The starting design is an antibody Fv modelled against aggregation factor core protein MAFp3 from Alphaproteobacteria. Its heavy chain (HC) and light chain (LC) sit on a surface made mostly of loops. Every structure and change in binding described here is a prediction, with no measurement behind it.

Target: MLPKSILAATLGLLAATSLQAGVQVRFIEGAPKDRFVLTNVGACEVKASTLKIDLSQSAGRLIFDVTEKGAGVEVFQPLEFVEGAEALRQIPAVVDGQDSIELQIASLATGDKLAFTIDVDDTIGQREITVTGSEMEGATVSYSDADKVSTATFSSEALVNVTTKDC

Starting design: VH: EVQLVQSGAEVKKPGSSVKVSCKASGYTSFDYAISWVRQAPGQGLEWMGEIVPKMQTTYYAQKFQGRVTITADESTSTAYMELSSLRSEDTAVYYCARMDIIKVTMDYWGQGTLVTVSS VL: NFMLTQPHSVSESPGKTVTISCTRSSGSFLTNPVQWYQQRPGSAPTTVIYRNDERPSGVPDRFSGSIDSSSNSASLTISGLKTEDEADYYCQSSDTSNWDEVFGGGTKLTVL

Structure prediction before any mutation:
């Protein structure tokens, strides 16, 4: 059998190891709110570092909208971590109209995920209700620690891999 | 009830080291870190660093990088701060505090440990 | 690093309102919120405000917090001052670029 079929763990690991090192970030619309999923697909634990998601250069000029749907009835933090919040040093603050979020990572082990829901709004044009992946295009994810800074750009498929520190 | 109990006061000579302990009880450690903050006599609060015990991830203030070591033993729920190459200006009360990562605040503090550095 | 600057002291009469300021030299309280701590003599600090304007359980509602983005400052406001409010007050915020937690220099509140 050919090389890719030789590994019992290759189906999951193949997707992680054959594509790119580092942290994969996916944007998923409409379930029940927009969702960001960060997965450490690299070979190394991600330790004390910052991951910044910056929407300012996105095709839709997207912003975080934390007040549009919560008009006055209850003051509630719009950002909600649904998986892996223990990977964070602390929960970040986001205000309405902010176009970036900084995630201070304490530890994110290989294969582990960090996911949060937050409303994201398009500030230009009209769009179909369907796939909004093309509106993420141009948004960036930056990784930084004491020694390294790297940046990667979301594709029209609302997906990006950012390189992290080698171990 | 949440409690942080620190080791007793110490008198040290310049050039030596001190290791202060902080035993935590009354909560589970998943959502919390332990920060170390000192206060010289008549002075303000100064953050030294912190540890996330479950992850064994440490953060050190730039001022103390290279002189401070923060560790934790999760099995005993005890954090430690060791400060080396002591000088007279290191005379202070040393506090441990629980950092609530959701509220982003040091919500419970130990009683403080006076460390006096004198010849 | 950034700095947090507080007045050295403030004073006001019982029943009145005082505001303690905290000016941030760089960065923003929008992305790195301010916390406020009260320290009475001989005691460890306690939180009176976290995340700019949130009050812990047990802190009276006469304590409030706010920020002003145009001046890059935060304020702790204490209304209906009581003699028990006489204490040192510290603002605190984070520096995500180097991971430091930073305290202001502290403000001594005297209630006369």
């Amino acid at each position: 059998m050919l090389p890719k079929s030789i590994l019992a763990a290759t189906l999951g690991l193949l997707a992680a190891t054959s594509l790119q090192a580092g942290v994969q970030v996916r944007f998923i619309e409409g379930a029940p709110k927009d969702r960001f999923v960060l997965t450490n697909v690299g070979a190394c634990e991600v330790k004390a570092s910052t991951l910044k998601i910056d929407l300012s250069q996105s095709a839709g000029r997207l912003i975080f909208d934390v007040t549009e749907k919560g008009a006055g009835v209850e003051v509630f933090q719009p950002l909600e971590f649904v998986e892996g919040a223990e990977a964070l040093r602390q929960i970040p603050a986001v205000v309405d109209g902010q176009d970036s979020i900084e995630l201070q990572i304490a530890s994110l082990a290989t294969g582990d995920k960090l996911a949060f829901t937050i409303d994201v709004d398009d500030t230009i044009g009209q769009r179909e209700i369907t796939v909004t992946g093309s509106e993420m295009e141009g948004a960036t994810v930056s990784y930084s620690d004491a020694d390294k800074v790297s940046t990667a750009t979301f594709s029209s498929e609302a997906l990006v891999n950012v390189t992290t520190k080698d171990c | 009830e949440v409690q942080l109990v620190q080791s007793g006061a110490e008198v040290k000579k310049p050039g030596s080291s001190v290791k202060v302990s902080c035993k935590a009880s009354g909560y589970t450690s998943f959502d919390y870190a332990i920060s170390w903050v000192r206060q010289a006599p008549g002075q303000g609060l100064e953050w030294m660093g912190e540890i996330v015990p479950k992850m064994q991830t440490t953060y050190y203030a730039q001022k103390f990088q290279g002189r401070v070591t923060i560790t934790a033993d999760e099995s005993t729920s005890t954090a430690y701060m060791e400060l080396s190459s002591l000088r007279s200006e290191d005379t202070a009360v040393y506090y441990c505090a629980r950092m609530d990562i959701i509220k982003v605040t040091m919500d419970y503090w130990g009683q403080g440990t006076l460390v006096t550095v004198s010849s | 690093n950034f700095m947090l600057t507080q007045p050295h002291s403030v004073s006001e009469s019982p029943g009145k309102t005082v505001t303690i300021s905290c000016t941030r030299s760089s960065g923003s309280f929008l992305t790195n919120p301010v916390q406020w701590y009260q320290q009475r003599p001989g005691s460890a600090p306690t939180t009176v405000i976290y995340r700019n304007d949130e009050r812990p359980s047990g802190v009276p509602d006469r304590f409030s917090g706010s920020i002003d983005s145009s001046s890059n400052s935060a304020s702790l406001t204490i209304s209906g001052l009581k003699t028990e409010d006489e204490a040192d007050y510290y603002c605190q915020s984070s520096d995500t670029s180097n991971w430091d937690e930073v305290f202001g220099g502290g403000t001594k509140l005297t209630v006369l």

Residues are numbered sequentially along each chain. At the centre of the site, HC CDR3 lies against target R89, Q90 and I91, while HC E50 forms a salt bridge with target R89. HC CDR2 covers target A48, A106 and S107, and LC CDR1 rests on target A93 and V95. Each step modifies the parent, meaning the best design so far.

## Step 1: LC E101R

LC E101, in CDR3, forms a salt bridge with target R89 and a hydrogen bond with target Q90. With its charge reversed by E101R, the design is predicted to bind better and becomes the parent.

The arginine keeps the bond to target Q90 but puts a positive charge near target R89, and LC T96 loses touch with target E102 and Q104. These changes look unfavorable, so the contacts do not explain the gain.

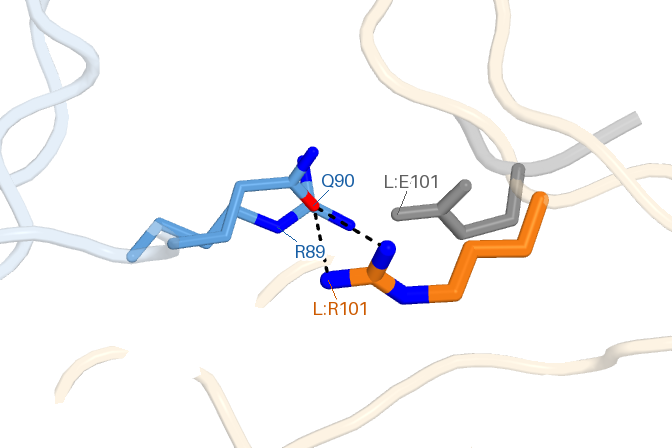
LC E101R beside target R89 and Q90, with the old side chain in gray, the new one in orange and target residues in blue. The close-ups each come from a single predicted structure, whose polar contacts are dashed; the discussion ignores those that don't recur across predictions.

## Step 2: LC W99S

W99S removes an LC CDR3 ring that leans on target Q104, at a position whose backbone hydrogen-bonds to target R89. The variant is predicted to bind better, and the serine is carried forward.

The backbone bond survives, while the packing goes. This suggests that the ring is dispensable, though it leaves open why removing it helps.

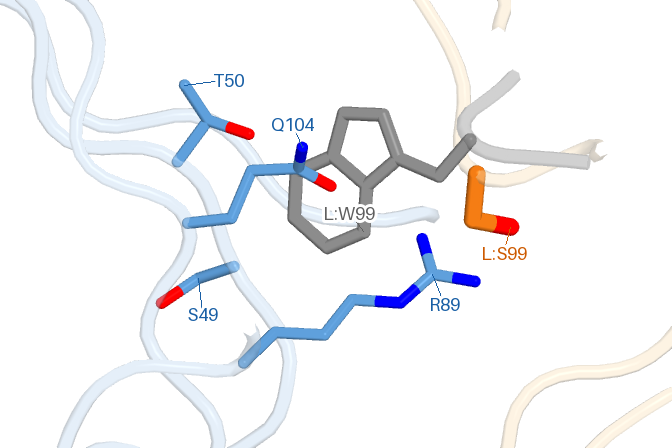
LC W99S with target S49, T50, R89 and Q104.

## Step 3: HC T57V and LC R101Q

HC T57, in CDR2, sits against target A48 and A106 and hydrogen-bonds to the latter's backbone. T57V is paired with LC R101Q, which replaces the arginine bonded to target Q90. Together they give a design predicted to bind far worse, so the parent stays.

Both new side chains only graze the target. Valine has threonine's shape without its hydroxyl, and the glutamine does not take over the arginine's bond. Lost hydrogen bonding is a plausible cause, but neither replacement is tested alone.

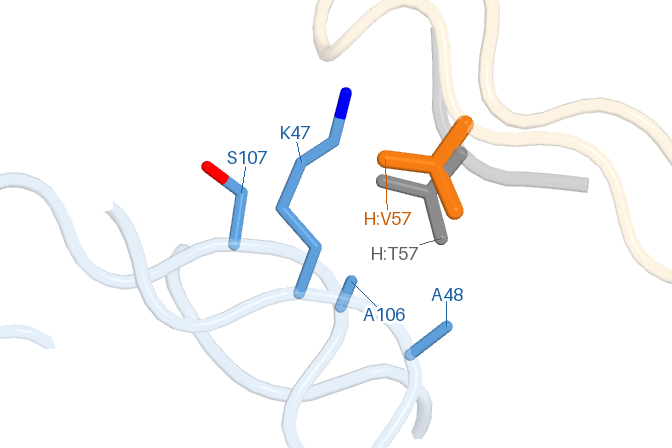
HC T57V among target K47, A48, A106 and S107.

## Step 4: HC I101W

HC I101, in CDR3, lies against target R89 and Q90 and shares a backbone hydrogen bond with target I91. Enlarging it through I101W leaves predicted binding about the same, and isoleucine is retained.

Tryptophan preserves the backbone bond and spreads over target A85, L88, Q90 and I91, giving up target R89. There seems to be room for a large, mostly nonpolar group, but no reward for the extra size.

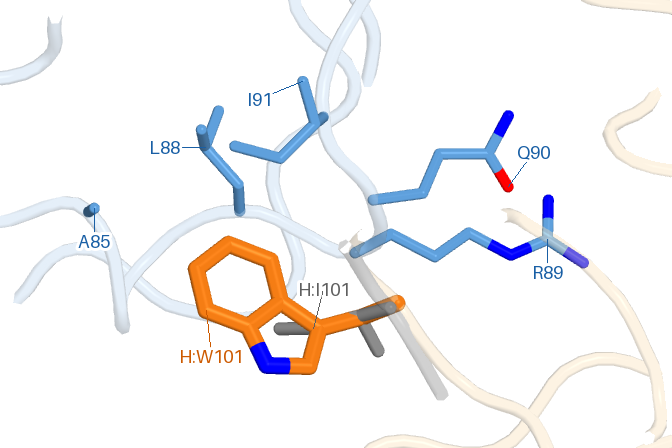
HC I101W with target A85, L88, R89, Q90 and I91.

## Step 5: HC D31L

D31L replaces an HC CDR1 aspartate that has no lasting contact with the target. This design is predicted to bind better and takes over as the parent.

Leucine settles on A85 and E86 in a target helix. Nearby, HC K54 gains a salt bridge with target E86, HC V52 meets target A106, and HC M55 shifts from target E86 to E45. The benefit probably comes from adding nonpolar packing while removing a negative charge near a glutamate.

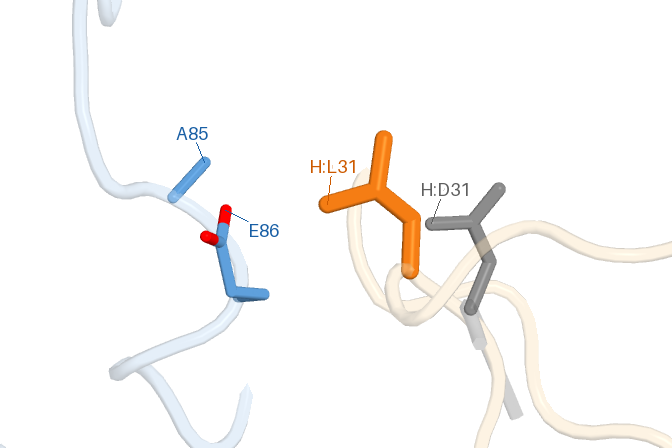
HC D31L beside target A85 and E86.

## Step 6: LC E54D

LC E54, in CDR2, does not consistently reach the target, and E54D shortens it while keeping its charge. Predicted binding hardly moves, and the replacement is not kept.

Aspartate finds no stable partner either, which probably explains the indifference. LC R51 picks up packing against target I91, to no evident benefit.

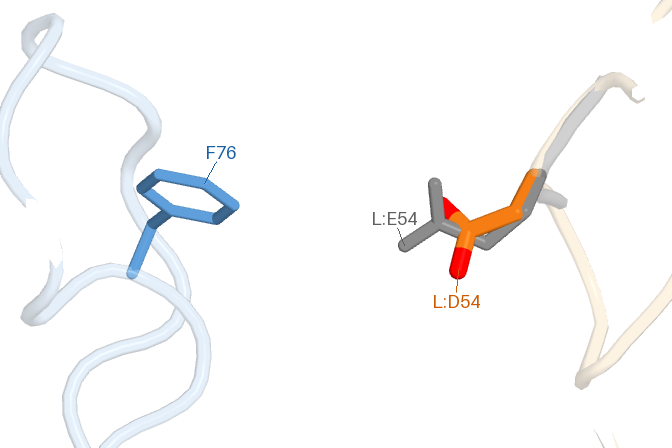
LC E54D shown with target F76.

## Step 7: HC I101Q

I101Q puts a polar amide where the HC isoleucine rests on target R89 and Q90. The result is predicted to bind worse, so the parent stands.

Glutamine keeps that packing and the backbone bond, and adds hydrogen bonds to the backbone of target L88 and R89. However, HC L31 and K54 let go of target E86, and HC V52 leaves target A106. The added bonds may not repay the cost of taking an amide out of water and disturbing its neighbors.

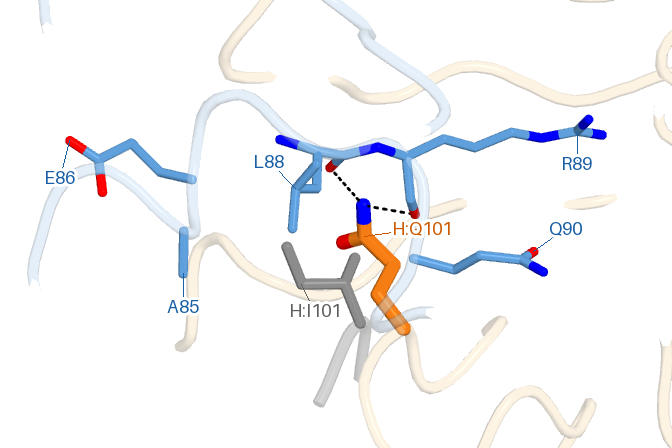
HC I101Q with target A85, E86, L88, R89 and Q90.

## Step 8: HC I101H

I101H offers a polar ring in place of the same HC isoleucine on target R89 and Q90. This variant is predicted to bind worse and is set aside.

Histidine holds the local contacts and hydrogen-bonds to the backbone of target A85 and L88. HC L31 slips off target A85, and the HC V52 and K54 contacts vanish again. Since the larger tryptophan is tolerated, polarity is a likelier problem than size.

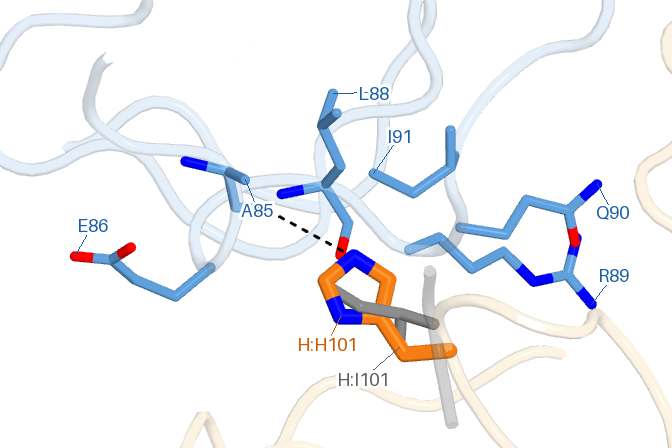
HC I101H near target A85, L88, R89, Q90 and I91.

## Step 9: HC I101S

With I101S, the HC side chain covering target R89 and Q90 shrinks to a small, polar one. The design is predicted to bind worse, and the parent keeps its isoleucine.

Serine still touches target Q90 and makes the backbone bond, but no longer covers target R89. The same neighboring contacts are lost as with histidine. Taken together, these replacements suggest that nonpolar bulk here helps support the surrounding interface.

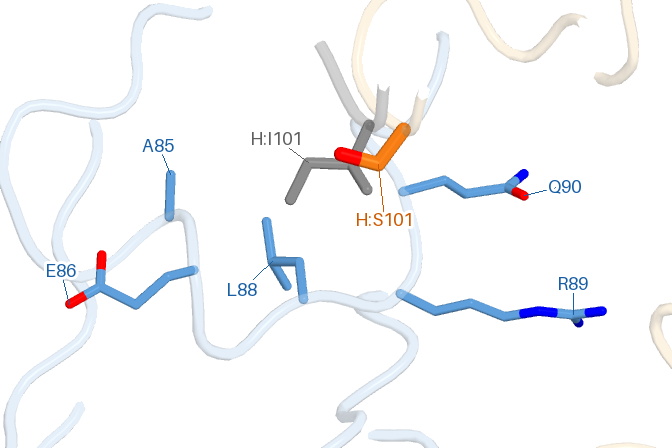
HC I101S among target A85, E86, L88, R89 and Q90.

## Step 10: HC Y59I

HC Y59, in CDR2, lies against target A48 and R89. Y59I trades its ring for a branched aliphatic group. The variant is predicted to bind far worse and is dropped.

Isoleucine reaches the same target residues, but the HC V52 and K54 contacts are lost and HC M55 returns from target E45 to E86. A flat aromatic face may suit the arginine better and help seat the loop. Having the same neighbors does not guarantee the same fit.

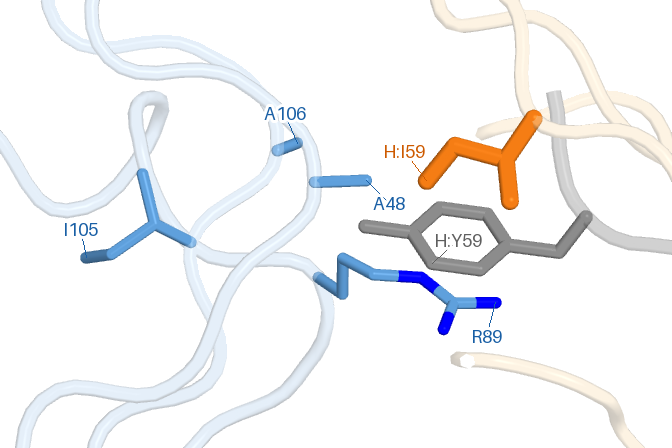
HC Y59I with target A48, R89, I105 and A106.

## Step 11: HC I101L and LC R101Q

HC I101L alters the branching of the side chain on target R89 and Q90, while LC R101Q removes the arginine bonded to target Q90. With both, the design is predicted to bind far worse, and neither is kept.

The modelled placement is too uncertain for its contacts to be read. LC R101Q falls under suspicion because it also appears in step 3, but its effect cannot be separated from the leucine's.

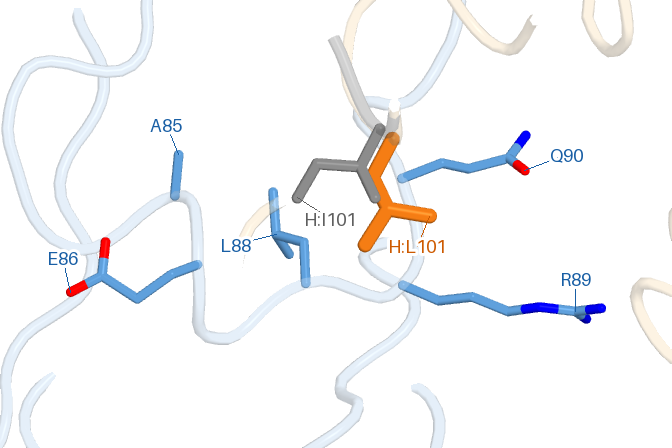
HC I101L, overlaid on the parent's pose, with target A85, E86, L88, R89 and Q90.

## Step 12: LC E54K

E54K reverses the charge of the LC CDR2 glutamate, which has no regular partner on the target. The variant is predicted to bind about as well as the parent, which stays in place.

Lysine merely brushes target Q77. As neither shortening nor charge reversal matters much, this position probably lies outside the working interface.

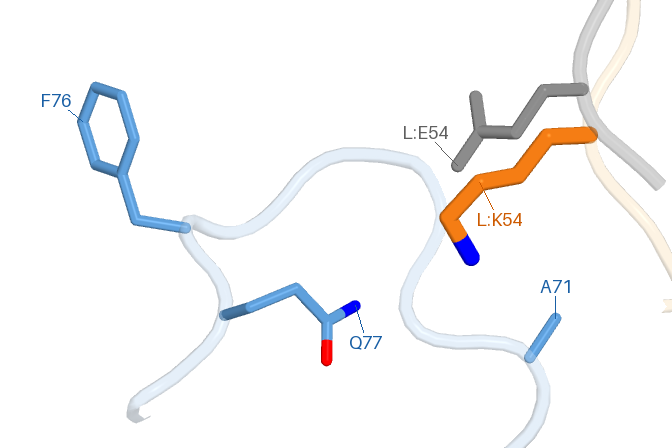
LC E54K shown with target A71, F76 and Q77.

## Step 13: HC F30N and HC M55S

HC F30, in CDR1, touches target E86, and HC M55, in CDR2, rests on target E45 and S107. F30N and M55S make both smaller and more polar. The combination is predicted to bind better and becomes the parent.

Asparagine stays against target E86. Serine gives up the methionine's packing, and its backbone hydrogen-bonds to target K47. Polar residues may suit these charged surroundings, though neither replacement can be credited alone. The HC V52 contact and HC K54 salt bridge disappear here too, so their loss is unlikely to be the whole explanation for earlier setbacks.

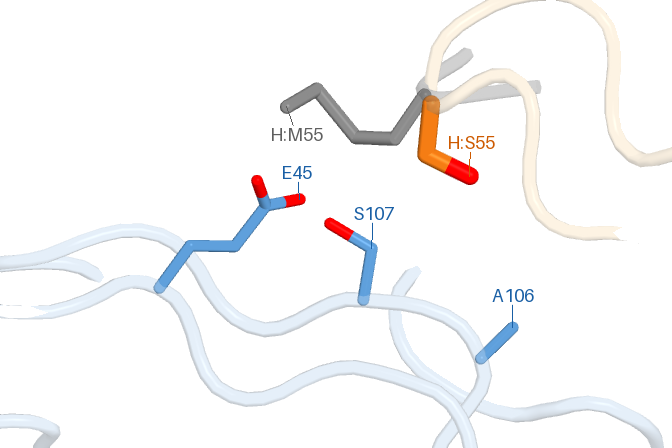
HC M55S beside target E45, A106 and S107.

## Step 14: LC S99W

LC S99 meets target R89 through a backbone hydrogen bond, and S99W restores the starting tryptophan. Predicted binding is essentially unchanged, so serine remains.

The backbone bond persists, and the ring lies against target R89 and Q104. Serine's advantage in step 2 apparently depends on the rest of the design, but in neither setting does the ring bring a gain.

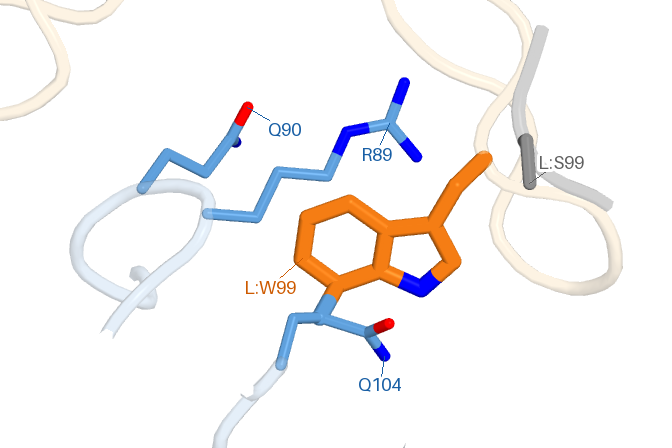
LC S99W with target R89, Q90 and Q104.

## The resulting design

The best design overall is that of step 13, carrying HC F30N, D31L and M55S with LC W99S and E101R. It is predicted to bind far better than the starting design, and its interface is modelled with confidence.

Final design: VH: EVQLVQSGAEVKKPGSSVKVSCKASGYTSNLYAISWVRQAPGQGLEWMGEIVPKSQTTYYAQKFQGRVTITADESTSTAYMELSSLRSEDTAVYYCARMDIIKVTMDYWGQGTLVTVSS VL: NFMLTQPHSVSESPGKTVTISCTRSSGSFLTNPVQWYQQRPGSAPTTVIYRNDERPSGVPDRFSGSIDSSSNSASLTISGLKTEDEADYYCQSSDTSNSDRVFGGGTKLTVL

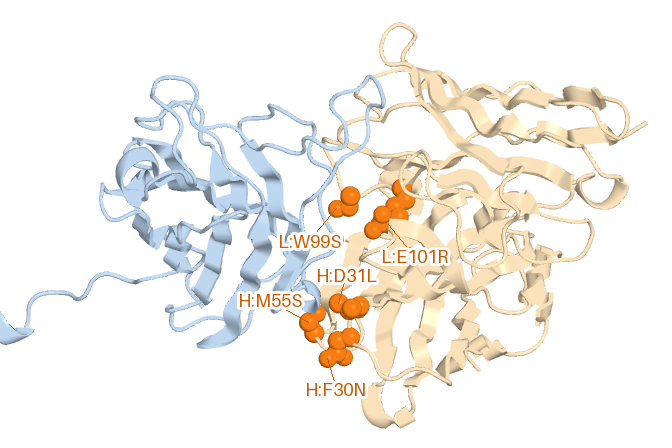
The whole final complex, with the target in pale blue, the binder in pale orange and side chains that differ from the start as orange spheres.

The predictions favor a binder centred on target R89, Q90 and I91. HC position 101 bonds to this loop through its backbone and calls for a sizeable nonpolar side chain, with isoleucine sufficient. LC position 101 does best with an arginine bonded to target Q90, despite the like charge nearby, while serine is enough at LC position 99. The HC E50 salt bridge and the packing of HC I102, HC V104, LC L30 and LC P33 are present in both the starting and final designs, though those residues are never varied.

Around that centre, the predictions favor aromatic HC Y59 against target A48 and R89, and nonpolar HC L31 on the target helix. Paired replacements give more tentative support to the HC T57 hydroxyl at target A106 and to small polar residues at HC positions 30 and 55. LC position 54 appears to offer little. The changes to avoid are glutamine, histidine or serine at HC position 101, even where they add hydrogen bonds, loss of the HC Y59 ring, and LC R101Q combined with either HC T57V or HC I101L.